Side chains at the interface of a minibinder and an MPN domain protein

The target is an MPN domain-containing protein from Gammaproteobacteria: MKNIHLSSVTYITHRPVTAEDIIAEALGLLETQLRAHGDISLTSPETVKDYLKLRLAAREREIFGVLLLDTRHRLIRYEELFHGTIDSATVHPREVVKAALQHNAAAVIFTHNHPSGLSDPSEADKMLTQKLIGALSLIDVRVLDHLIVGADEPYSFAEHGLL

The starting design is an 87-residue minibinder: NKKKKKKKKKRKKYLENRKSIERIYKEVEEANEQVQEQLEELIEEMEEEEDEDEEEKEELAQEEYNLKMAIEEFSIALRLFKIVLSQ

Computed backbone of the complex, before any changes:
């Protein structure tokens, strides 16, 4: 039996597991439920923030992802599109547009994490967001928000007037 | 017929997935309780240790941080599972 620690915490329930193991299993079950139904109803901004914290807060690299939403703003898919330093040179609007069209998204929420823990947006983040809004407007896909995940409360562009 | 069989198979898979979510929900609850107990014990240990060197103080502080992060992650997972199970 192997103890694997992300948080250096080991506990015993019916089996020895780490927090990372439990969270990975939880995310797998959520994804399976999404695929079985075609959506998950995430009805509040706080629920969206919780979901993204669970996906991204512990990740060691910067990841840019997208929540693909239907016309009633219910979640269709969560996709991680780019890994590594996130800026205009590494995030390609073509791939974001392809993801939106592939799933017939009516709206999207962008997200990425800051492994440093600081959730405030950089100027590069702001410029990238405007570029992607422009690209998605051409195909009538609405950008509802961009959420940056750090160590604390995720930063919402919409809540701070940046959308 | 074929359509009725497909619908029945899809519903069976859905119900099995919900059972798995219910099972993991209980495991997360149990794990969260254990981590909270460990944090309480650690805080008591930190209050009782008076002349620790700097390396040991850093190790205890890191352990405290890790336990608090685990509690936060478990709390988030429980909230999300409640939403999924309510549907």
């Amino acid at each position: 039996m192997k103890n694997i620690h992300l948080s250096s915490v080991t506990y015993i329930t019916h089996r020895p597991v780490t927090a990372e193991d439990i969270i990975a299993e939880a995310l797998g079950l959520l994804e399976t439920q999404l695929r079985a139904h075609g959506d998950i109803s995430l009805t509040s901004p706080e629920t969206v923030k919780d979901y993204l914290k669970l996906r991204l807060a512990a990740r060691e690299r910067e990841i840019f992802g997208v929540l693909l939403l239907d016309t009633r703003h219910r979640l269709i898919r969560y996709e991680e599109l780019f890994h590594g330093t996130i800026d205009s040179a590494t995030v390609h609007p073509r791939e974001v547009v392809k993801a939106a069209l592939q799933h017939n998204a009516a709206a999207v929420i962008f997200t990425h994490n800051h492994p440093s823990g600081l959730s405030d947006p950089s100027e590069a983040d702001k410029m990238l967001t405007q570029k992607l809004i422009g690209a998605l407007s051409l195909i009538d896909v609405r950008v509802l928000d961009h959420l940056i995940v750090g160590a604390d409360e995720p930063y919402s562009f919409a809540e701070h007037g940046l959308l | 017929n074929k359509k009725k069989k497909k619908k029945k198979k899809k519903r069976k898979k859905y119900l099995e997935n919900r059972k798995s979510i219910e099972r993991i929900y209980k495991e997360v609850e149990e794990a969260n309780e254990q981590v909270q107990e460990q944090l309480e014990e650690l805080i008591e240990e930190m209050e009782e240790e008076e002349d620790e060197d700097e390396e040991e103080k850093e190790e205890l502080a890191q352990e405290e941080y890790n336990l608090k992060m685990a509690i936060e992650e478990f709390s988030i997972a429980l909230r999300l599972f409640k939403i999924v199970l309510s549907q």

The site comprises the target's N-terminal stretch, including a strand around Tyr11, and helical surfaces bearing Ile22, Ile23, Ala26, Leu29 and Leu30 and, further along, Asp50, Lys53 and Leu54. The binder lays two helices across it. All structures and outcomes here are computed predictions, untested by experiment. Each mutant is compared with the reference, the best design so far.

Problem: Binder Phe74, on helix 2, rests against target Tyr11, Ala19, Ile22 and Ile23. Should F74V go into the design?

Solution: Yes; it is predicted to boost binding, and the mutant becomes the reference. Val74 keeps all those neighbours except Ile23. The pose shifts, and helix 1 gives up some contact with target Leu29 and Gln33 while binder Asn32 gains a hydrogen bond to target Tyr11. The smaller side chain may let the binder settle better against the strand.

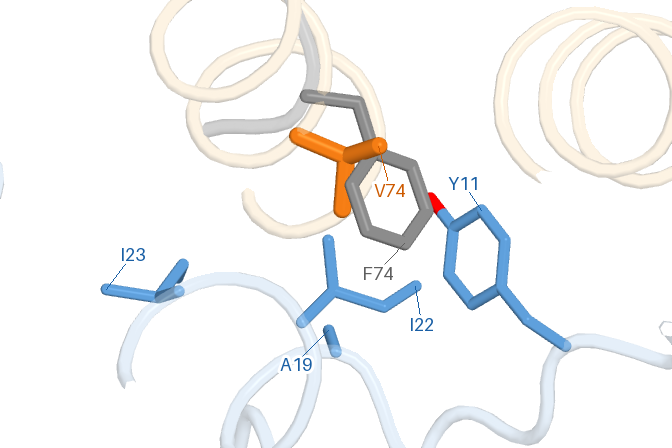
F74V beside target Tyr11, Ala19, Ile22 and Ile23, with the old side chain gray, the new one orange and target residues blue. Here and below, any dashes link polar atoms that lie close in one sampled model; some don't hold up in repeat predictions, and the text doesn't count them.

Problem: Binder Asn66, on helix 2, touches target His5 and hydrogen-bonds to Ser8. Does N66W improve or worsen binding?

Solution: It worsens predicted binding, so Asn66 stays. Tryptophan meets target Ile4, His5 and Leu6 and bonds to the Ile4 backbone. However, the Ser8 bond goes, and binder Tyr65 and Met69 lose contacts with the target's N-terminus, which may outweigh the gains.

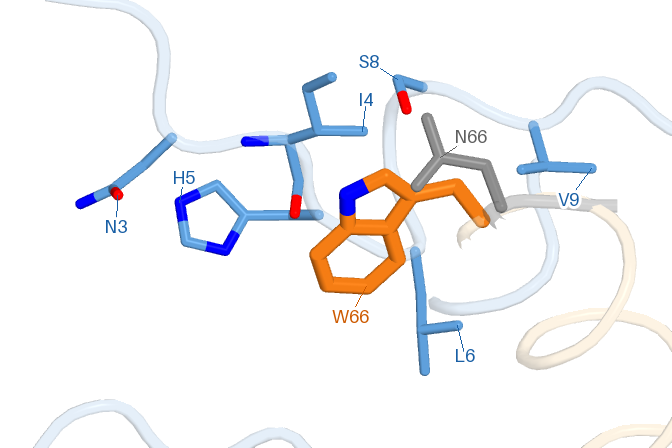
N66W with target Ile4, His5, Leu6 and Ser8.

Problem: Binder Ala31, on helix 1, lies against target Tyr11, and binder Leu67, on helix 2, against target Val9. Is A31M/L67A bad news for binding?

Solution: Yes, very bad news in the prediction, and both mutations are dropped. No reliable binding pose emerges. Methionine may crowd Tyr11, or alanine may leave Val9 uncovered, but the effects cannot be separated.

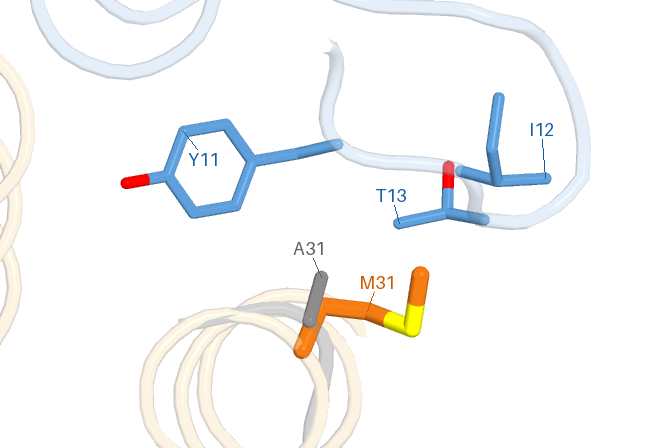
A31M with target Tyr11, Ile12 and Thr13.

Problem: Binder Ala70, on helix 2, touches target Val9, and its backbone hydrogen-bonds to target Tyr11. How does A70D look for binding?

Solution: Poor; modelled binding deteriorates sharply, and Ala70 stays. The binder can no longer be placed with confidence. A carboxylate in this snug spot would probably shed water without finding a compensating charge.

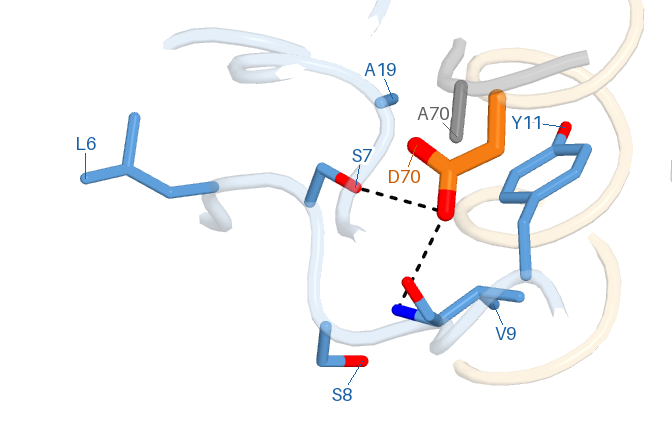
A70D with target Leu6, Val9, Tyr11 and Ala19.

Problem: Binder Glu27, on helix 1, touches target Thr13 and hydrogen-bonds to His14. Binder Ala77, on helix 2, only grazes target Ile22, Ala26 and Leu54. Should E27D/A77V be adopted?

Solution: Yes; it is expected to boost binding greatly, and both mutations enter the reference. Asp27 keeps Thr13 but loses the His14 bond, while Val77 nestles against target Ile23, Ala26 and Leu54. Binder Lys13 and Tyr14 also gain contacts. Filling a hydrophobic gap is a plausible explanation, though neither mutation is tested alone.

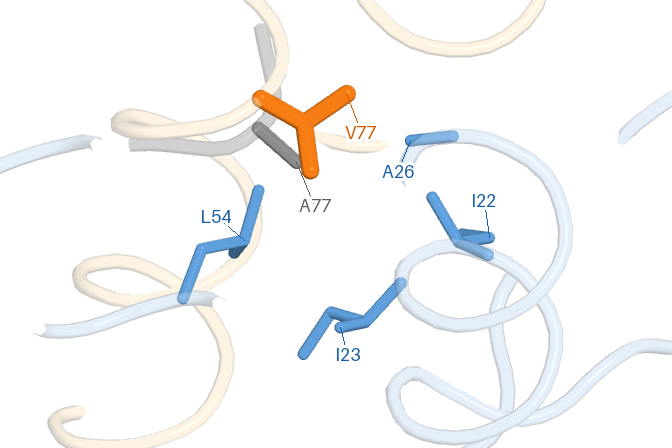
A77V with target Ile22, Ile23, Ala26 and Leu54.

Problem: Binder Asn17, on helix 1, touches target Thr32 and hydrogen-bonds to Gln33 and the Leu29 backbone. Binder Ile83, on helix 2, leans on target Thr47. Can you tell whether N17Q/I83N helps or hurts?

Solution: It hurts predicted binding badly, and the reference stands. Gln17 keeps Thr32 but loses its hydrogen bonds, and Asn83 trades the Thr47 contact for a bond to target Thr43. Either the longer amide or the loss of a hydrophobic side chain could be responsible.

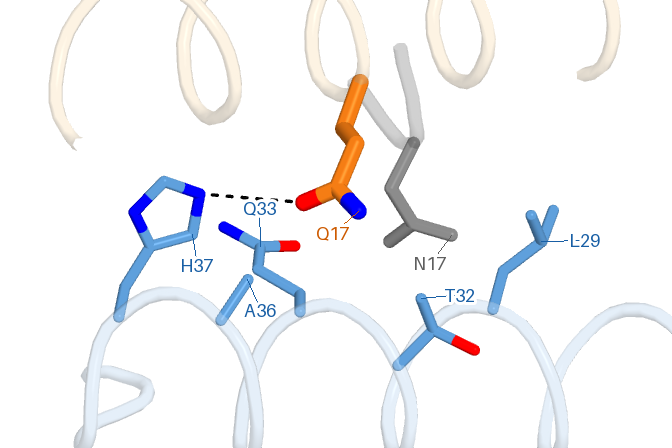
N17Q with target Leu29, Thr32 and Gln33.

Problem: Binder Val77 sits among target Ile23, Ala26 and Leu54. May I ask whether V77Y is bad news?

Solution: Yes; computed binding is far worse, with no trustworthy pose, so Val77 stays. A space that accommodates alanine or valine is probably too small for a phenol ring.

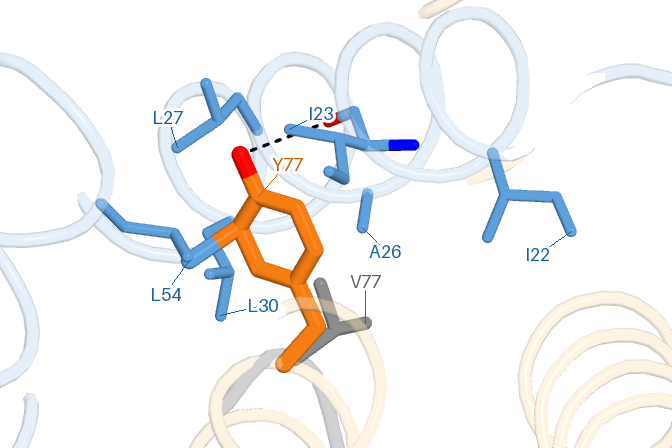
V77Y with target Ile23, Ala26, Leu30 and Leu54.

Problem: Binder Ala31 presents its methyl group to target Tyr11. How does A31Q look?

Solution: Poor; predicted binding falls steeply, and the mutation is discarded. No convincing complex forms. Since this mutation comes alone, it suggests that a long, polar side chain fits badly against the strand.

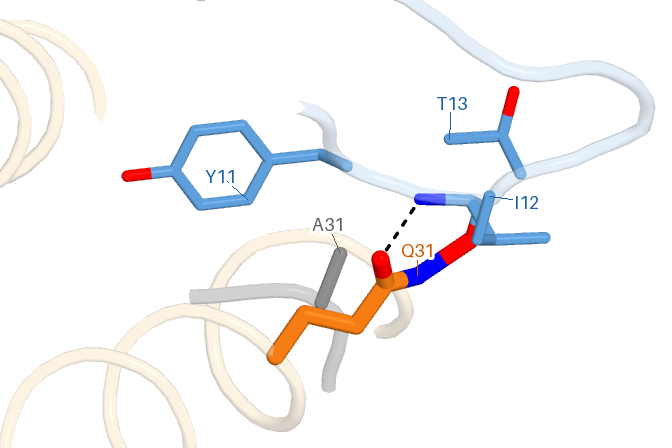
A31Q with target Tyr11, Ile12 and Thr13.

Problem: On binder helix 1, Ser20 just brushes target Leu29, while Ala31 meets target Tyr11. Should S20M/A31W go forward?

Solution: No; it is predicted to undermine binding severely and leaves the pose uncertain. Met20 may contribute, but methionine, glutamine and tryptophan at position 31 all accompany large losses, pointing to a shortage of room there.

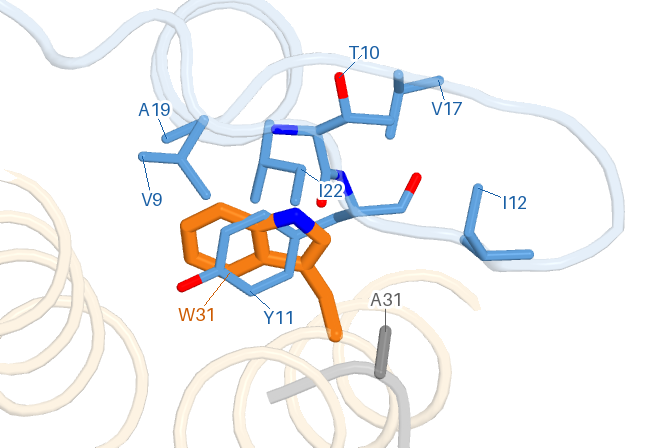
A31W laid onto the reference pose, with target Val9, Tyr11, Ala19 and Ile22.

Problem: On binder helix 2, Tyr65 hardly reaches target Lys2 and Asn3, whereas Phe81 covers target Ala26, Leu29 and Leu30. Does Y65H/F81L improve or worsen binding?

Solution: It greatly worsens modelled binding, and neither mutation is kept. There is no dependable pose to inspect. Leucine may cover the hydrophobic patch less fully than the ring does, but His65 could also be at fault.

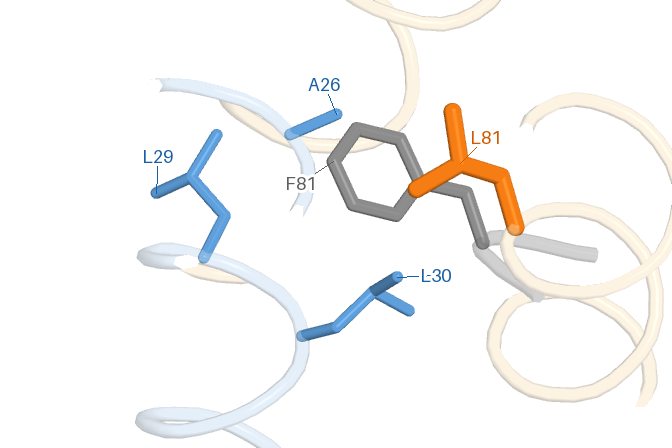
F81L with target Ala26, Leu29 and Leu30.

Problem: Binder Val74 now touches target Tyr11 and Ala19. Is V74E bad news for the binder?

Solution: Yes; expected binding is far weaker, with no clear docking position, and Val74 stays. Phenylalanine and valine both support a complex, so burying a charge among these neighbours is the likely trouble.

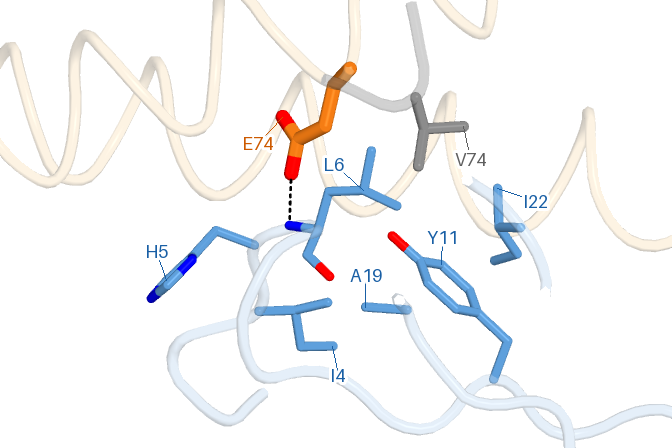
V74E with target Leu6, Tyr11, Ala19 and Ile22.

Problem: Binder Glu73, on helix 2, lies against target Leu6 and Ile23. How does E73L look for binding?

Solution: Promising: predicted binding improves, and this mutant becomes the reference. Leu73 keeps both neighbours and adds target Lys53 and Leu54. Binder Gln62 and Asn66 gain hydrogen bonds to the target's N-terminal backbone, although some packing elsewhere lapses. Leucine probably suits these largely nonpolar surroundings better than a carboxylate.

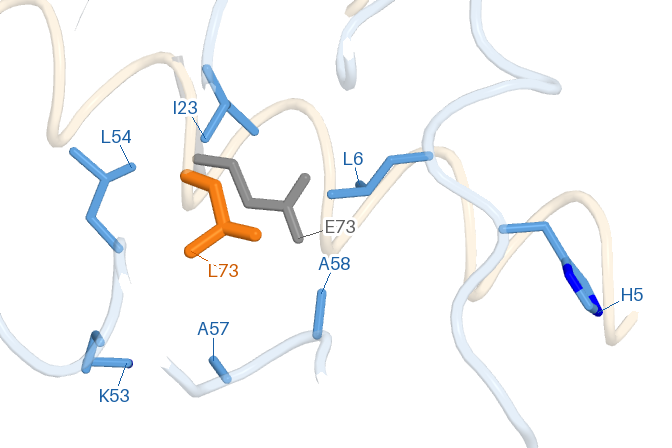
E73L with target Leu6, Ile23, Lys53 and Leu54.

Problem: Binder Val28, on helix 1, rests on target Ile22. Should V28A be included?

Solution: No; it is predicted to undermine binding. Alanine scarcely reaches Ile22, and binder Asn32 and Ala70 lose their hydrogen bonds to target Tyr11. Valine's branches may help brace the binder beside the strand.

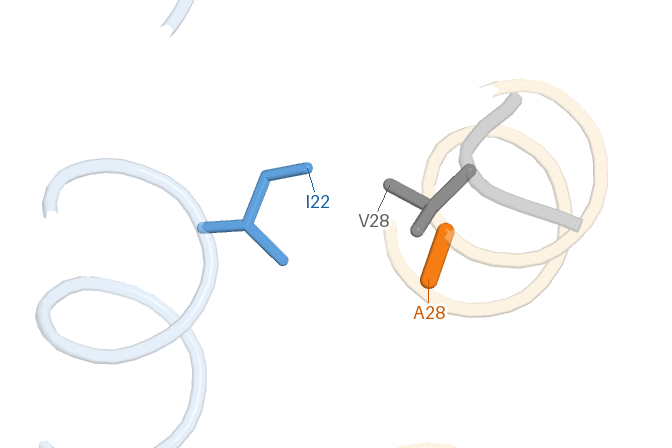
V28A with target Ile22.

Problem: Binder Lys4, on helix 1, has no lasting target contact, while binder Ile76, on helix 2, meets target Asp50, Lys53 and Leu54. Can you tell whether K4G/I76P improves or worsens binding?

Solution: It worsens computed binding by a wide margin, and the reference stands. Gly4 likewise has no steady partner, Pro76 loses target Lys53, and binder Leu73 loses target Leu54. Proline lacks a backbone amide hydrogen and may distort helix 2, though glycine could also loosen helix 1.

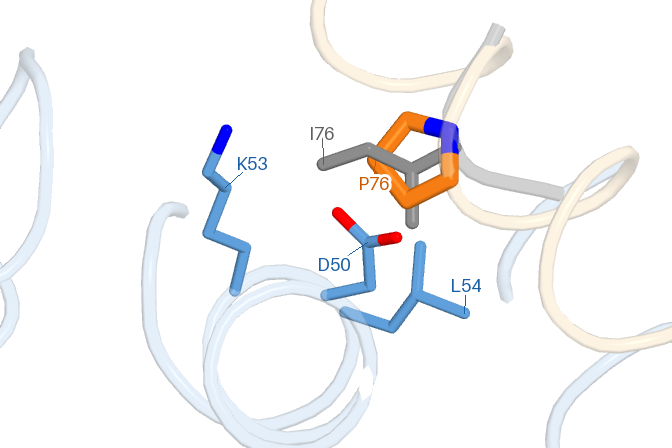
I76P with target Asp50, Lys53 and Leu54.

Problem: Binder Tyr14, on helix 1, leans on target Gln33. Would Y14H be bad news?

Solution: No, neither good nor bad; predicted binding is about the same, and Tyr14 stays. His14 hydrogen-bonds to target Gln33 and Asp39 and touches Ala36. The contacts alone do not explain why these bonds bring no gain.

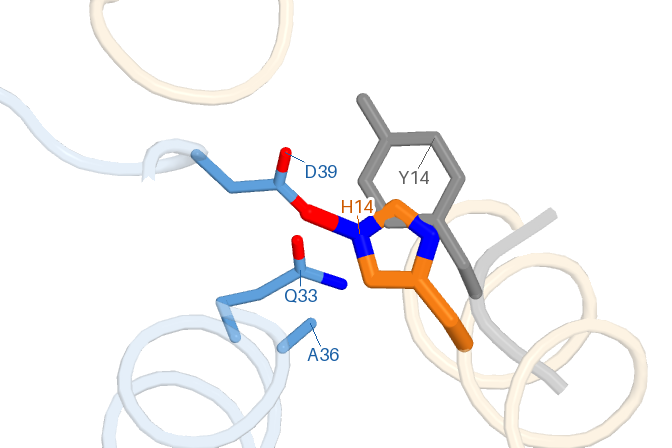
Y14H with target Gln33, Ala36 and Asp39.

The best design carries E27D/E73L/F74V/A77V. Its interface is confidently modelled, and it is predicted to bind far better than the starting design: NKKKKKKKKKRKKYLENRKSIERIYKDVEEANEQVQEQLEELIEEMEEEEDEDEEEKEELAQEEYNLKMAIELVSIVLRLFKIVLSQ

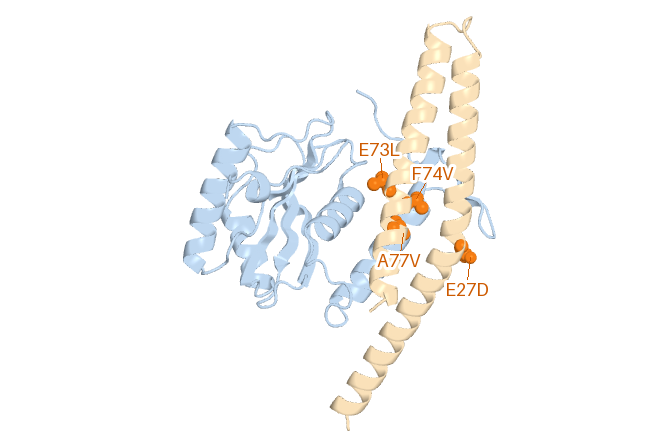
The final complex, with the target pale blue, the binder pale orange and side chains that differ from the start as orange spheres.

The predictions favor a core of modestly sized hydrophobic side chains on binder helix 2: Leu73 against target Leu6, Ile23 and Leu54, Val74 against target Tyr11, and Val77, which arrives together with Asp27, against target Ala26 and Leu54. Beside the target's strand, they favor alanine at binder positions 31 and 70, with Val28 large enough to reach target Ile22.

Around that core, they favor a short hydrogen-bonding amide at binder position 66. Paired mutations give weaker support for keeping binder Asn17 and the hydrophobic Leu67, Ile76, Phe81 and Ile83. Binder Glu72 and Arg79 form salt bridges with target Lys53 and Asp50, respectively, but are never varied. In the binder, the predictions argue against negative charge at 70, 73 or 74, bulky side chains at 31, 66, 74 or 77, trimming Val28 and, probably, proline within helix 2.